# Side-chain edits in a minibinder against FAD synthetase

The target is FAD synthetase from the unclassified Parcubacteria group.

Target sequence: MISRPPNKVTVQRQPYQTHVVAAGVFDGLHDGHRYYLRAAKRLGDVLTVIVARGQTVQVIKNKTPRYSEKQRRAAVARFPDVDYAVLGNRLSAARPEHRFALLLQLKPDVICLGYDQPVKTPALRRFLNTHGLRTTRIVRARKAPIDKKP

Starting binder sequence: MSDKKLKRVMKKFIKELKKALEKAKKEKGKEYFIEFLKRAIETLKDALEAVKEPDASEDVKDIAKLLLGRKIYVYMKFVEAGGKPSSSVAKYLN

A model of the two together, with the target as the first chain:
Amino acid sequence: MISRPPNKVTVQRQPYQTHVVAAGVFDGLHDGHRYYLRAAKRLGDVLTVIVARGQTVQVIKNKTPRYSEKQRRAAVARFPDVDYAVLGNRLSAARPEHRFALLLQLKPDVICLGYDQPVKTPALRRFLNTHGLRTTRIVRARKAPIDKKP
Amino acid sequence: MSDKKLKRVMKKFIKELKKALEKAKKEKGKEYFIEFLKRAIETLKDALEAVKEPDASEDVKDIAKLLLGRKIYVYMKFVEAGGKPSSSVAKYLN
């Protein structure tokens, strides 16, 4: 075994490497997910993917994912474009911004949001600015084009 | 910098990195430089393909410029140090 997907939150990268963070539920991987993660990886040297916890999905979308958060994280970690896959923080009513707190640990240069993620960019920008990540770029990936459907 | 100029500079620099990589592979003590060159080539090639898409956003182009500038800076520091980490590059390695 030459390498394995990492199971840890701690990202190992050199400071000169551009770090990209992507996020999602990833409940049953499909070509749209592959397109998104490829688009995110093309923006930097190292791609870390935040996989939503099962409770987060249930609270926000009132749905139980088909696969456990462990299974979804492990499946994401197998993509060649993914360098690290980590579980997101639990939601906190007392500290709503806590959902973004993992970003302070990861310190990305680029955050690549999925085309349909409900994250409001001004709120995320304000959180990053308040916490010393003023240079982090936020981009939103495009939906996969029709001509790239399997 | 115009889109055409950005693409041209990226292509030219990737070519230079590939030449430097082939040279460095023949030398001892260049492991960090080789690792940097391999990763920089991969990253810049991917970024170039993203910039070449007809509907590439301004954000994608701005990120490509950032990637290019950072790779040029680190590359020049390696070259100035004879392919070994300088004190400036060492800060990025540690």
């Amino acid at each position: 075994m030459i390498s394995r997907p990492p199971n840890k939150v701690t990202v190992q990268r050199q400071p000169y490497q551009t770090h990209v963070v992507a996020a999602g539920v990833f409940d049953g991987l499909h070509d749209g997910h592959r397109y998104y993660l490829r688009a995110a990886k093309r923006l930097g040297d190292v791609l870390t993917v935040i996989v939503a916890r099962g409770q987060t999905v249930q609270v926000i979308k009132n749905k139980t994912p088909r696969y456990s958060e462990k299974q979804r994280r492990a499946a994401v970690a197998r993509f060649p474009d993914v360098d690290y896959a980590v579980l997101g923080n639990r939601l906190s009513a007392a500290r709503p911004e806590h959902r973004f707190a993992l970003l302070l640990q990861l310190k990305p240069d680029v955050i690549c949001l999925g085309y349909d993620q409900p994250v409001k960019t001004p709120a995320l920008r304000r959180f990053l600015n308040t916490h010393g990540l003023r240079t982090t770029r936020i981009v939103r990936a495009r939906k996969a084009p029709i001509d790239k459907k399997p | 910098m115009s889109d055409k100029k950005l693409k041209r500079v990226m292509k030219k620099f990737i070519k230079e990195l590939k030449k430097a990589l082939e040279k460095a592979k023949k030398e001892k003590g260049k492991e960090y430089f080789i690792e940097f060159l391999k990763r920089a080539i991969e990253t810049l090639k991917d970024a170039l393909e993203a910039v070449k898409e007809p509907d590439a956003s301004e954000d994608v182009k701005d990120i490509a410029k950032l990637l290019l500038g950072r790779k040029i800076y680190v590359y020049m520091k390696f070259v100035e140090a004879g392919g070994k980490p300088s004190s400036s590059v060492a800060k990025y390695l540690n």

Every structure and effect described here is a prediction, and none rests on a binding measurement.

## The target's Y16 loop and R38–R42 helix

The first variant, L93E, replaces a leucine in binder helix 4 that lies against target Y16. The modelled interaction gets weaker, and the binder can no longer be placed reliably. A charged carboxylate is probably a poor substitute for leucine beside an aromatic ring.

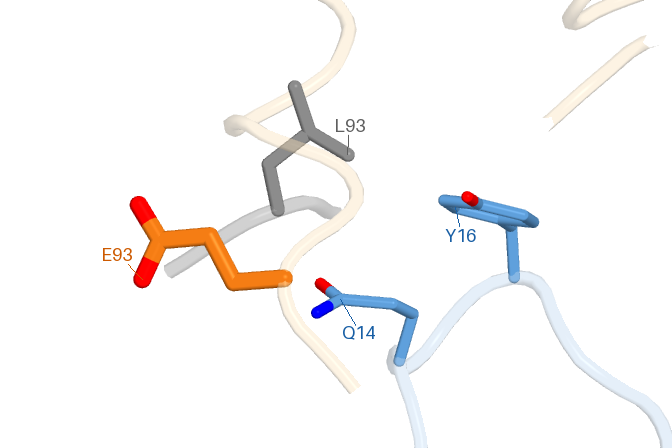
L93E laid onto the parent's pose near target Q14 and Y16, with the old side chain gray, the new one orange and target residues blue. Only one of the repeated predictions is pictured each time, with dashes for its possible hydrogen bonds; the text follows the consensus of the predictions, so the two can differ.

In binder helix 2, D46 forms a salt bridge with target R38 and rests against target R42. Lengthening it, with D46E, is disfavored by the calculation and leaves the binding mode uncertain. Since the charge is unchanged, the extra methylene may be what fits badly.

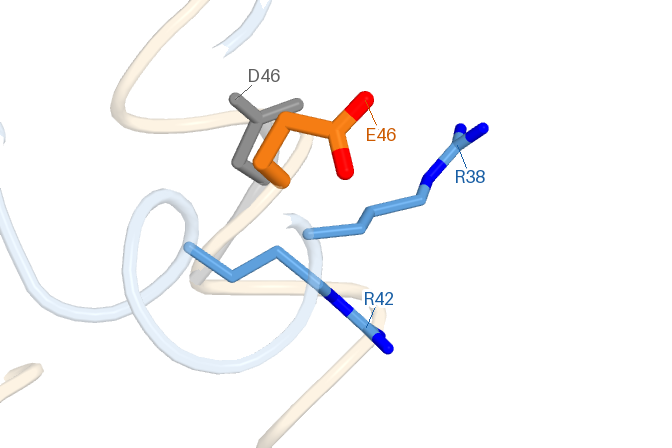
D46E beside target R38 and R42.

D46N turns the same aspartate into a neutral amide of similar size. The modelled interface improves, and this variant becomes the parent sequence. N46 hydrogen-bonds to target R38 and still touches R42, suggesting that a short polar side chain suffices here without a charge.

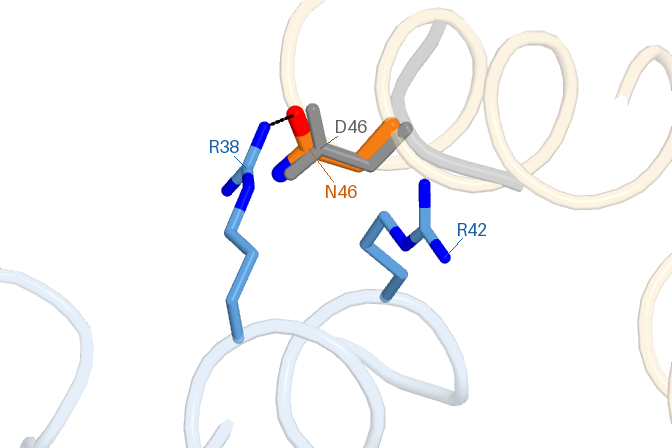
D46N beside target R38 and R42.

## The face of binder helix 3

L67R puts a long, charged side chain in place of a leucine that contacts target T18 and G44. The modelled interaction gets much weaker, and no dependable arrangement emerges. Arginine may be hard to accommodate at this sheltered position.

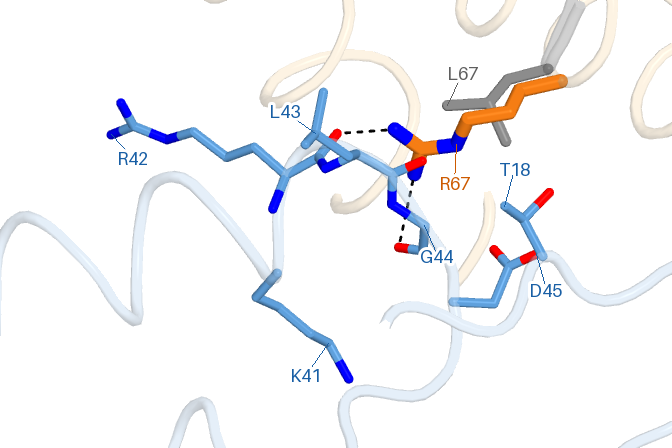
L67R among target T18, L43, G44 and D45.

Further along the helix, V74Y enlarges a valine that only grazes target Y16. This edit is expected to help and is carried forward. Tyrosine reaches both P15 and Y16 of the target, and binder R70 and K71 gain hydrogen bonds to that loop's backbone, although helix 4 loses contacts. The broad ring probably covers the loop better than valine can.

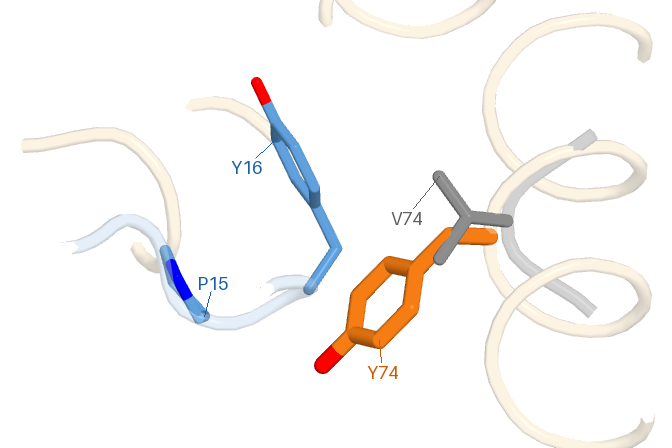
V74Y beside target P15 and Y16.

I63V trims an isoleucine that touches target L43, V110 and V139. The calculation favors it, so it joins the parent sequence. V63 keeps L43 and V110 but meets R137 instead of V139, while binder E53 gains a salt bridge to target R142. The smaller side chain may let the helix settle more comfortably.

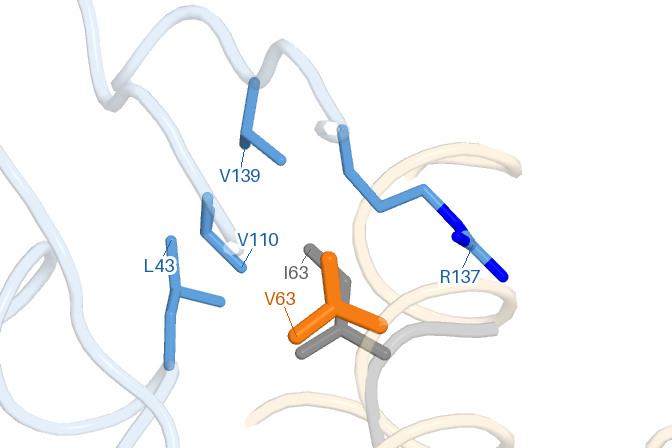
I63V among target L43, V110, R137 and V139.

L67R returns on this updated parent, where the leucine touches target T18, L43 and G44. The modelled interface deteriorates sharply. Arginine keeps those neighbors, hydrogen-bonds to the backbone of target R42 and G44, and forms a salt bridge with target D45, but binder Y32, T43 and N46 lose contacts. The new bonds apparently cannot repay the cost of burying a charge and disturbing helix 2.

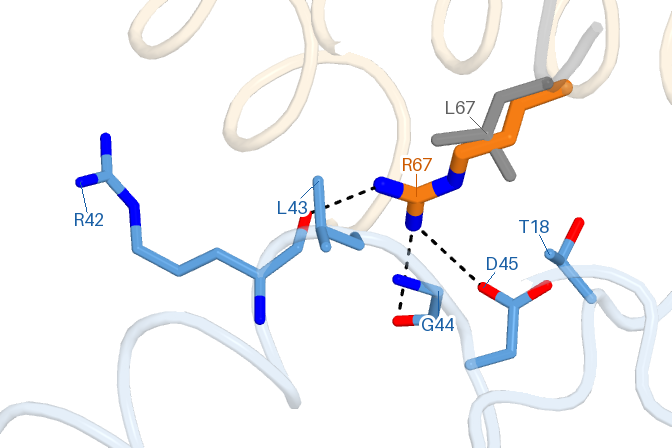
L67R among target T18, R42, L43, G44 and D45.

## Around target R42, D45 and V139

A50V adds bulk to a helix 2 alanine lying against target R42. It is expected to hurt. Valine still touches R42, but hydrogen bonds from binder N46 to target R38 and from binder R70 to target T18 disappear. A branched side chain may nudge the two surfaces out of alignment.

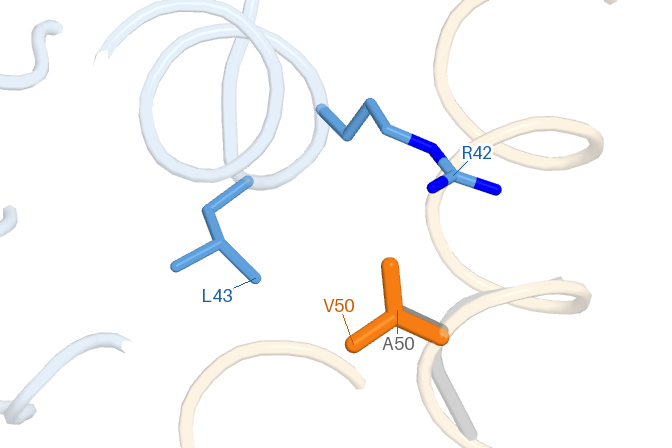
A50V beside target R42 and L43.

R39K+D59Y+Y74I changes a binder arginine near the like-charged target K41, an aspartate against target V139, and the tyrosine covering target P15 and Y16. The calculation strongly disfavors this variant and finds no convincing placement for it. Lysine retains the positive charge and isoleucine removes the ring, but the loss cannot be assigned to any one edit.

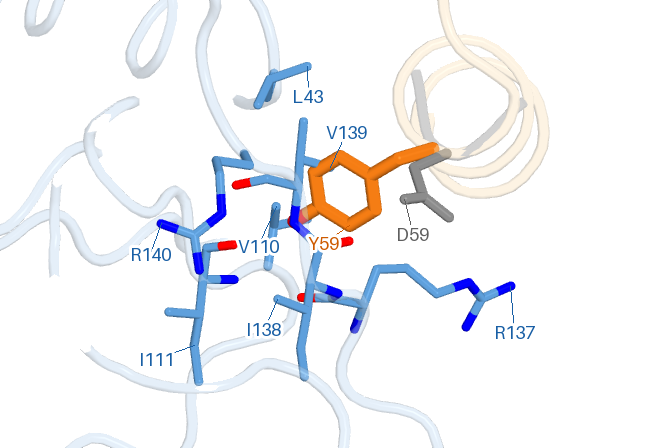
D59Y laid onto the parent's pose near target L43, V110, R137 and V139.

R39Q+T43S+D59E revisits binder R39 and D59 and also changes binder T43, which touches target G44 and D45 and hydrogen-bonds to the latter. The modelled interaction gets stronger, and all three edits enter the parent sequence. Q39 hydrogen-bonds to target Q17 and touches D45, S43 keeps the bond to D45, and E59 stays against V139. Relief of the repulsion with target K41 is plausible, though no edit is tested alone.

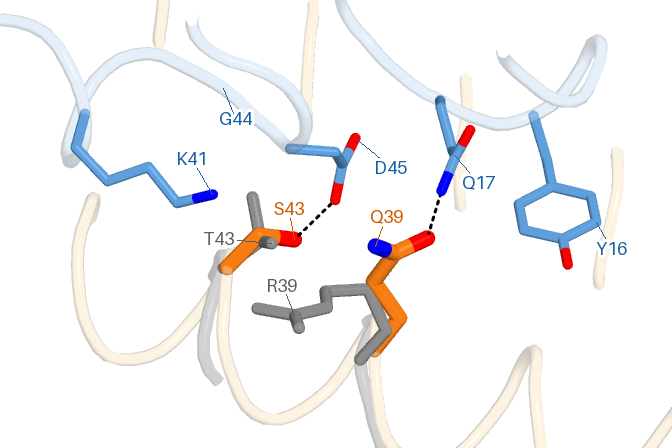
R39Q and T43S near target Q17, K41, G44 and D45.

## The target's P15–Y16 loop

Y74V restores the original valine in place of the binder tyrosine spanning target P15 and Y16. The modelled interface deteriorates. Valine reaches only Y16, and binder R70 loses its hold on target Y16 and Q17. Helix 4 regains contacts, but these apparently do not make up for the ring.

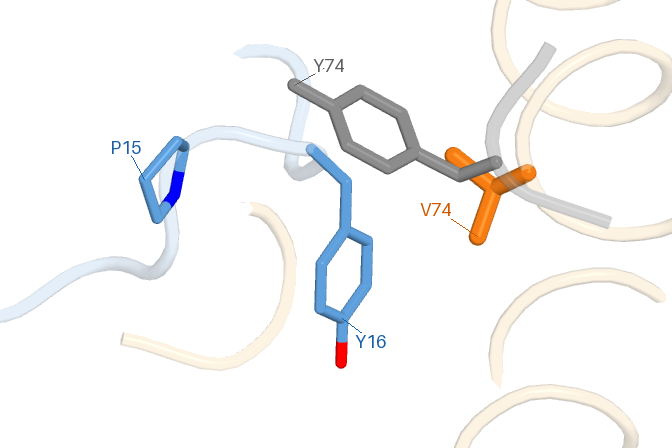
Y74V beside target P15 and Y16.

Y74I+S88L+V89M replaces the same tyrosine along with two helix 4 residues that make no lasting contact with the target. This combination is disfavored by the calculation. I74 touches target Y16 but misses P15, and L88 and M89 remain uninvolved. The resemblance to Y74V points to the missing ring, although the helix 4 edits could contribute.

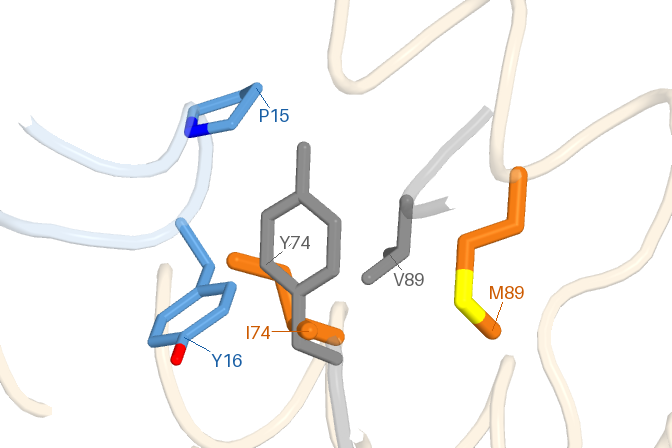
Y74I and V89M, shown with target P15 and Y16.

Y74W exchanges the tyrosine over that loop for a larger aromatic residue. The modelled interaction is essentially unchanged, and the parent keeps Y74. Tryptophan covers both P15 and Y16, while binder R70 loses contact with target Y16 and Q17. Either ring seems adequate, with no net benefit from extra size.

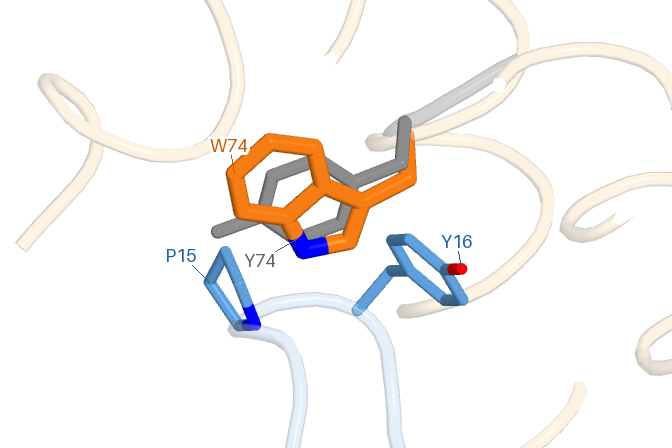
Y74W beside target P15 and Y16.

## From target R42 to the T18 strand and its loop

A50P replaces the binder alanine, which now only brushes target R42. The edit is expected to hurt severely, and the binder's position becomes uncertain. Proline lacks a backbone NH and probably distorts helix 2, so even a marginal contact position can matter structurally.

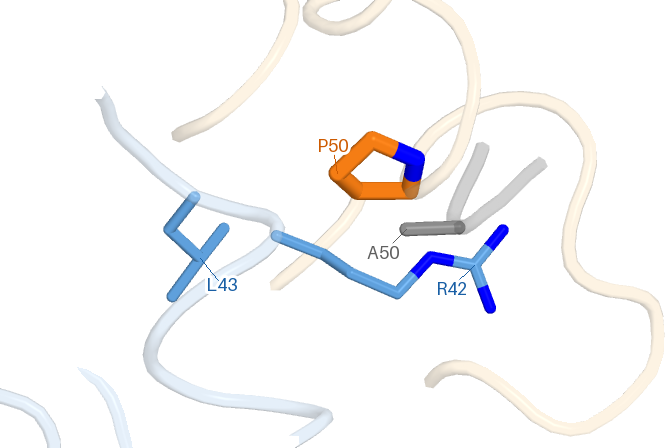
A50P beside target R42 and L43.

L67I moves the branch point of the binder leucine resting on target T18. The calculation shows no clear preference, so leucine stays. Isoleucine touches target T18 and L43, while binder E53 loses its salt bridge to target R142 and binder D55 gains a backbone hydrogen bond there. The site appears to accept either medium-sized hydrocarbon side chain.

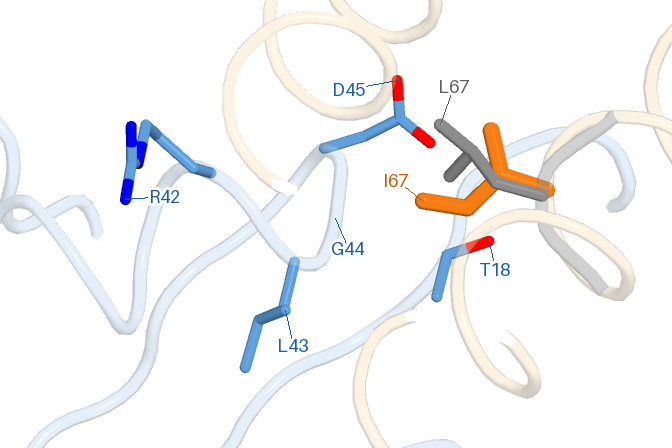
L67I among target T18, R42, L43, G44 and D45.

Q39L+S43T+Y74R alters the binder's hydrogen-bond partners for target Q17 and D45, together with the ring over P15 and Y16. The modelled interaction gets far weaker, and the binder shifts. Neither L39 nor T43 stays in contact with the target. R74 touches target Y16 and pairs with D109, but lies near the like-charged R13. Lost polar anchors and repulsion may both contribute; since threonine bonded to D45 in earlier designs, its disengagement probably reflects the shift.

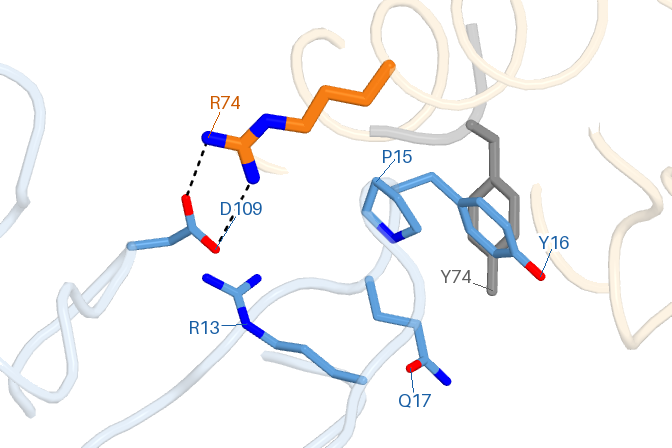
Y74R near target R13, P15, Y16 and D109, with the old binder laid onto the new pose.

## The resulting complex

The best design carries R39Q+T43S+D46N+D59E+I63V+V74Y. Its modelled interaction is far stronger than that of the starting binder, and its interface is predicted with confidence.

Final binder sequence: MSDKKLKRVMKKFIKELKKALEKAKKEKGKEYFIEFLKQAIESLKNALEAVKEPDASEEVKDVAKLLLGRKIYYYMKFVEAGGKPSSSVAKYLN

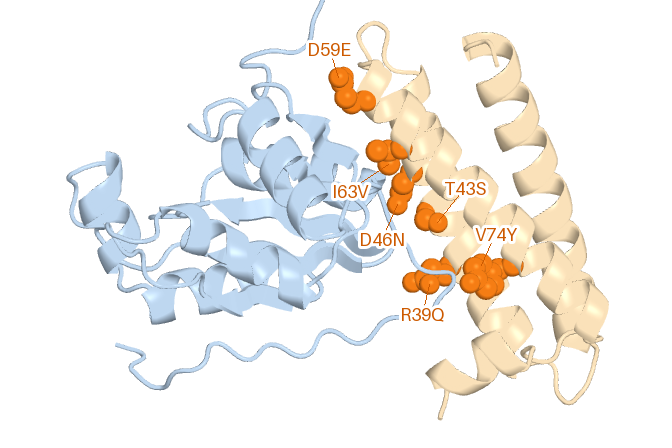
The whole final complex, with the target pale blue, the binder pale orange and side chains that differ from the start as orange spheres.

## What the target asks of a binder

The predictions favor an interface carried by binder helices 2 and 3. At the target's P15–Y16 loop, they prefer an aromatic residue at binder position 74, either tyrosine or tryptophan, with binder F36 also against Y16. In the center they favor modest hydrophobic side chains: valine at 63 against target L43 and V110, and leucine or isoleucine at 67 against target T18.

Along helix 2, the preferred design is polar but uncharged at position 46, where asparagine faces target R38, and keeps alanine at 50. Glutamine at 39 and serine at 43 bond to target Q17 and D45, although they and binder E59 are supported only as a group. Salt bridges surround this center, linking binder E53 to target R42 and R142, binder D55 to R142, binder D62 to R137, binder R70 to D109 and binder K71 to D45. Their individual contributions are untested.

The calculations advise against arginine at 67, glutamate at 46, valine or proline at 50, and giving up the ring at 74. Glutamate at 93 is also disfavored in the starting design. A new salt bridge does not by itself make for a stronger predicted interaction; the side chain must also fit without unsettling its neighbors.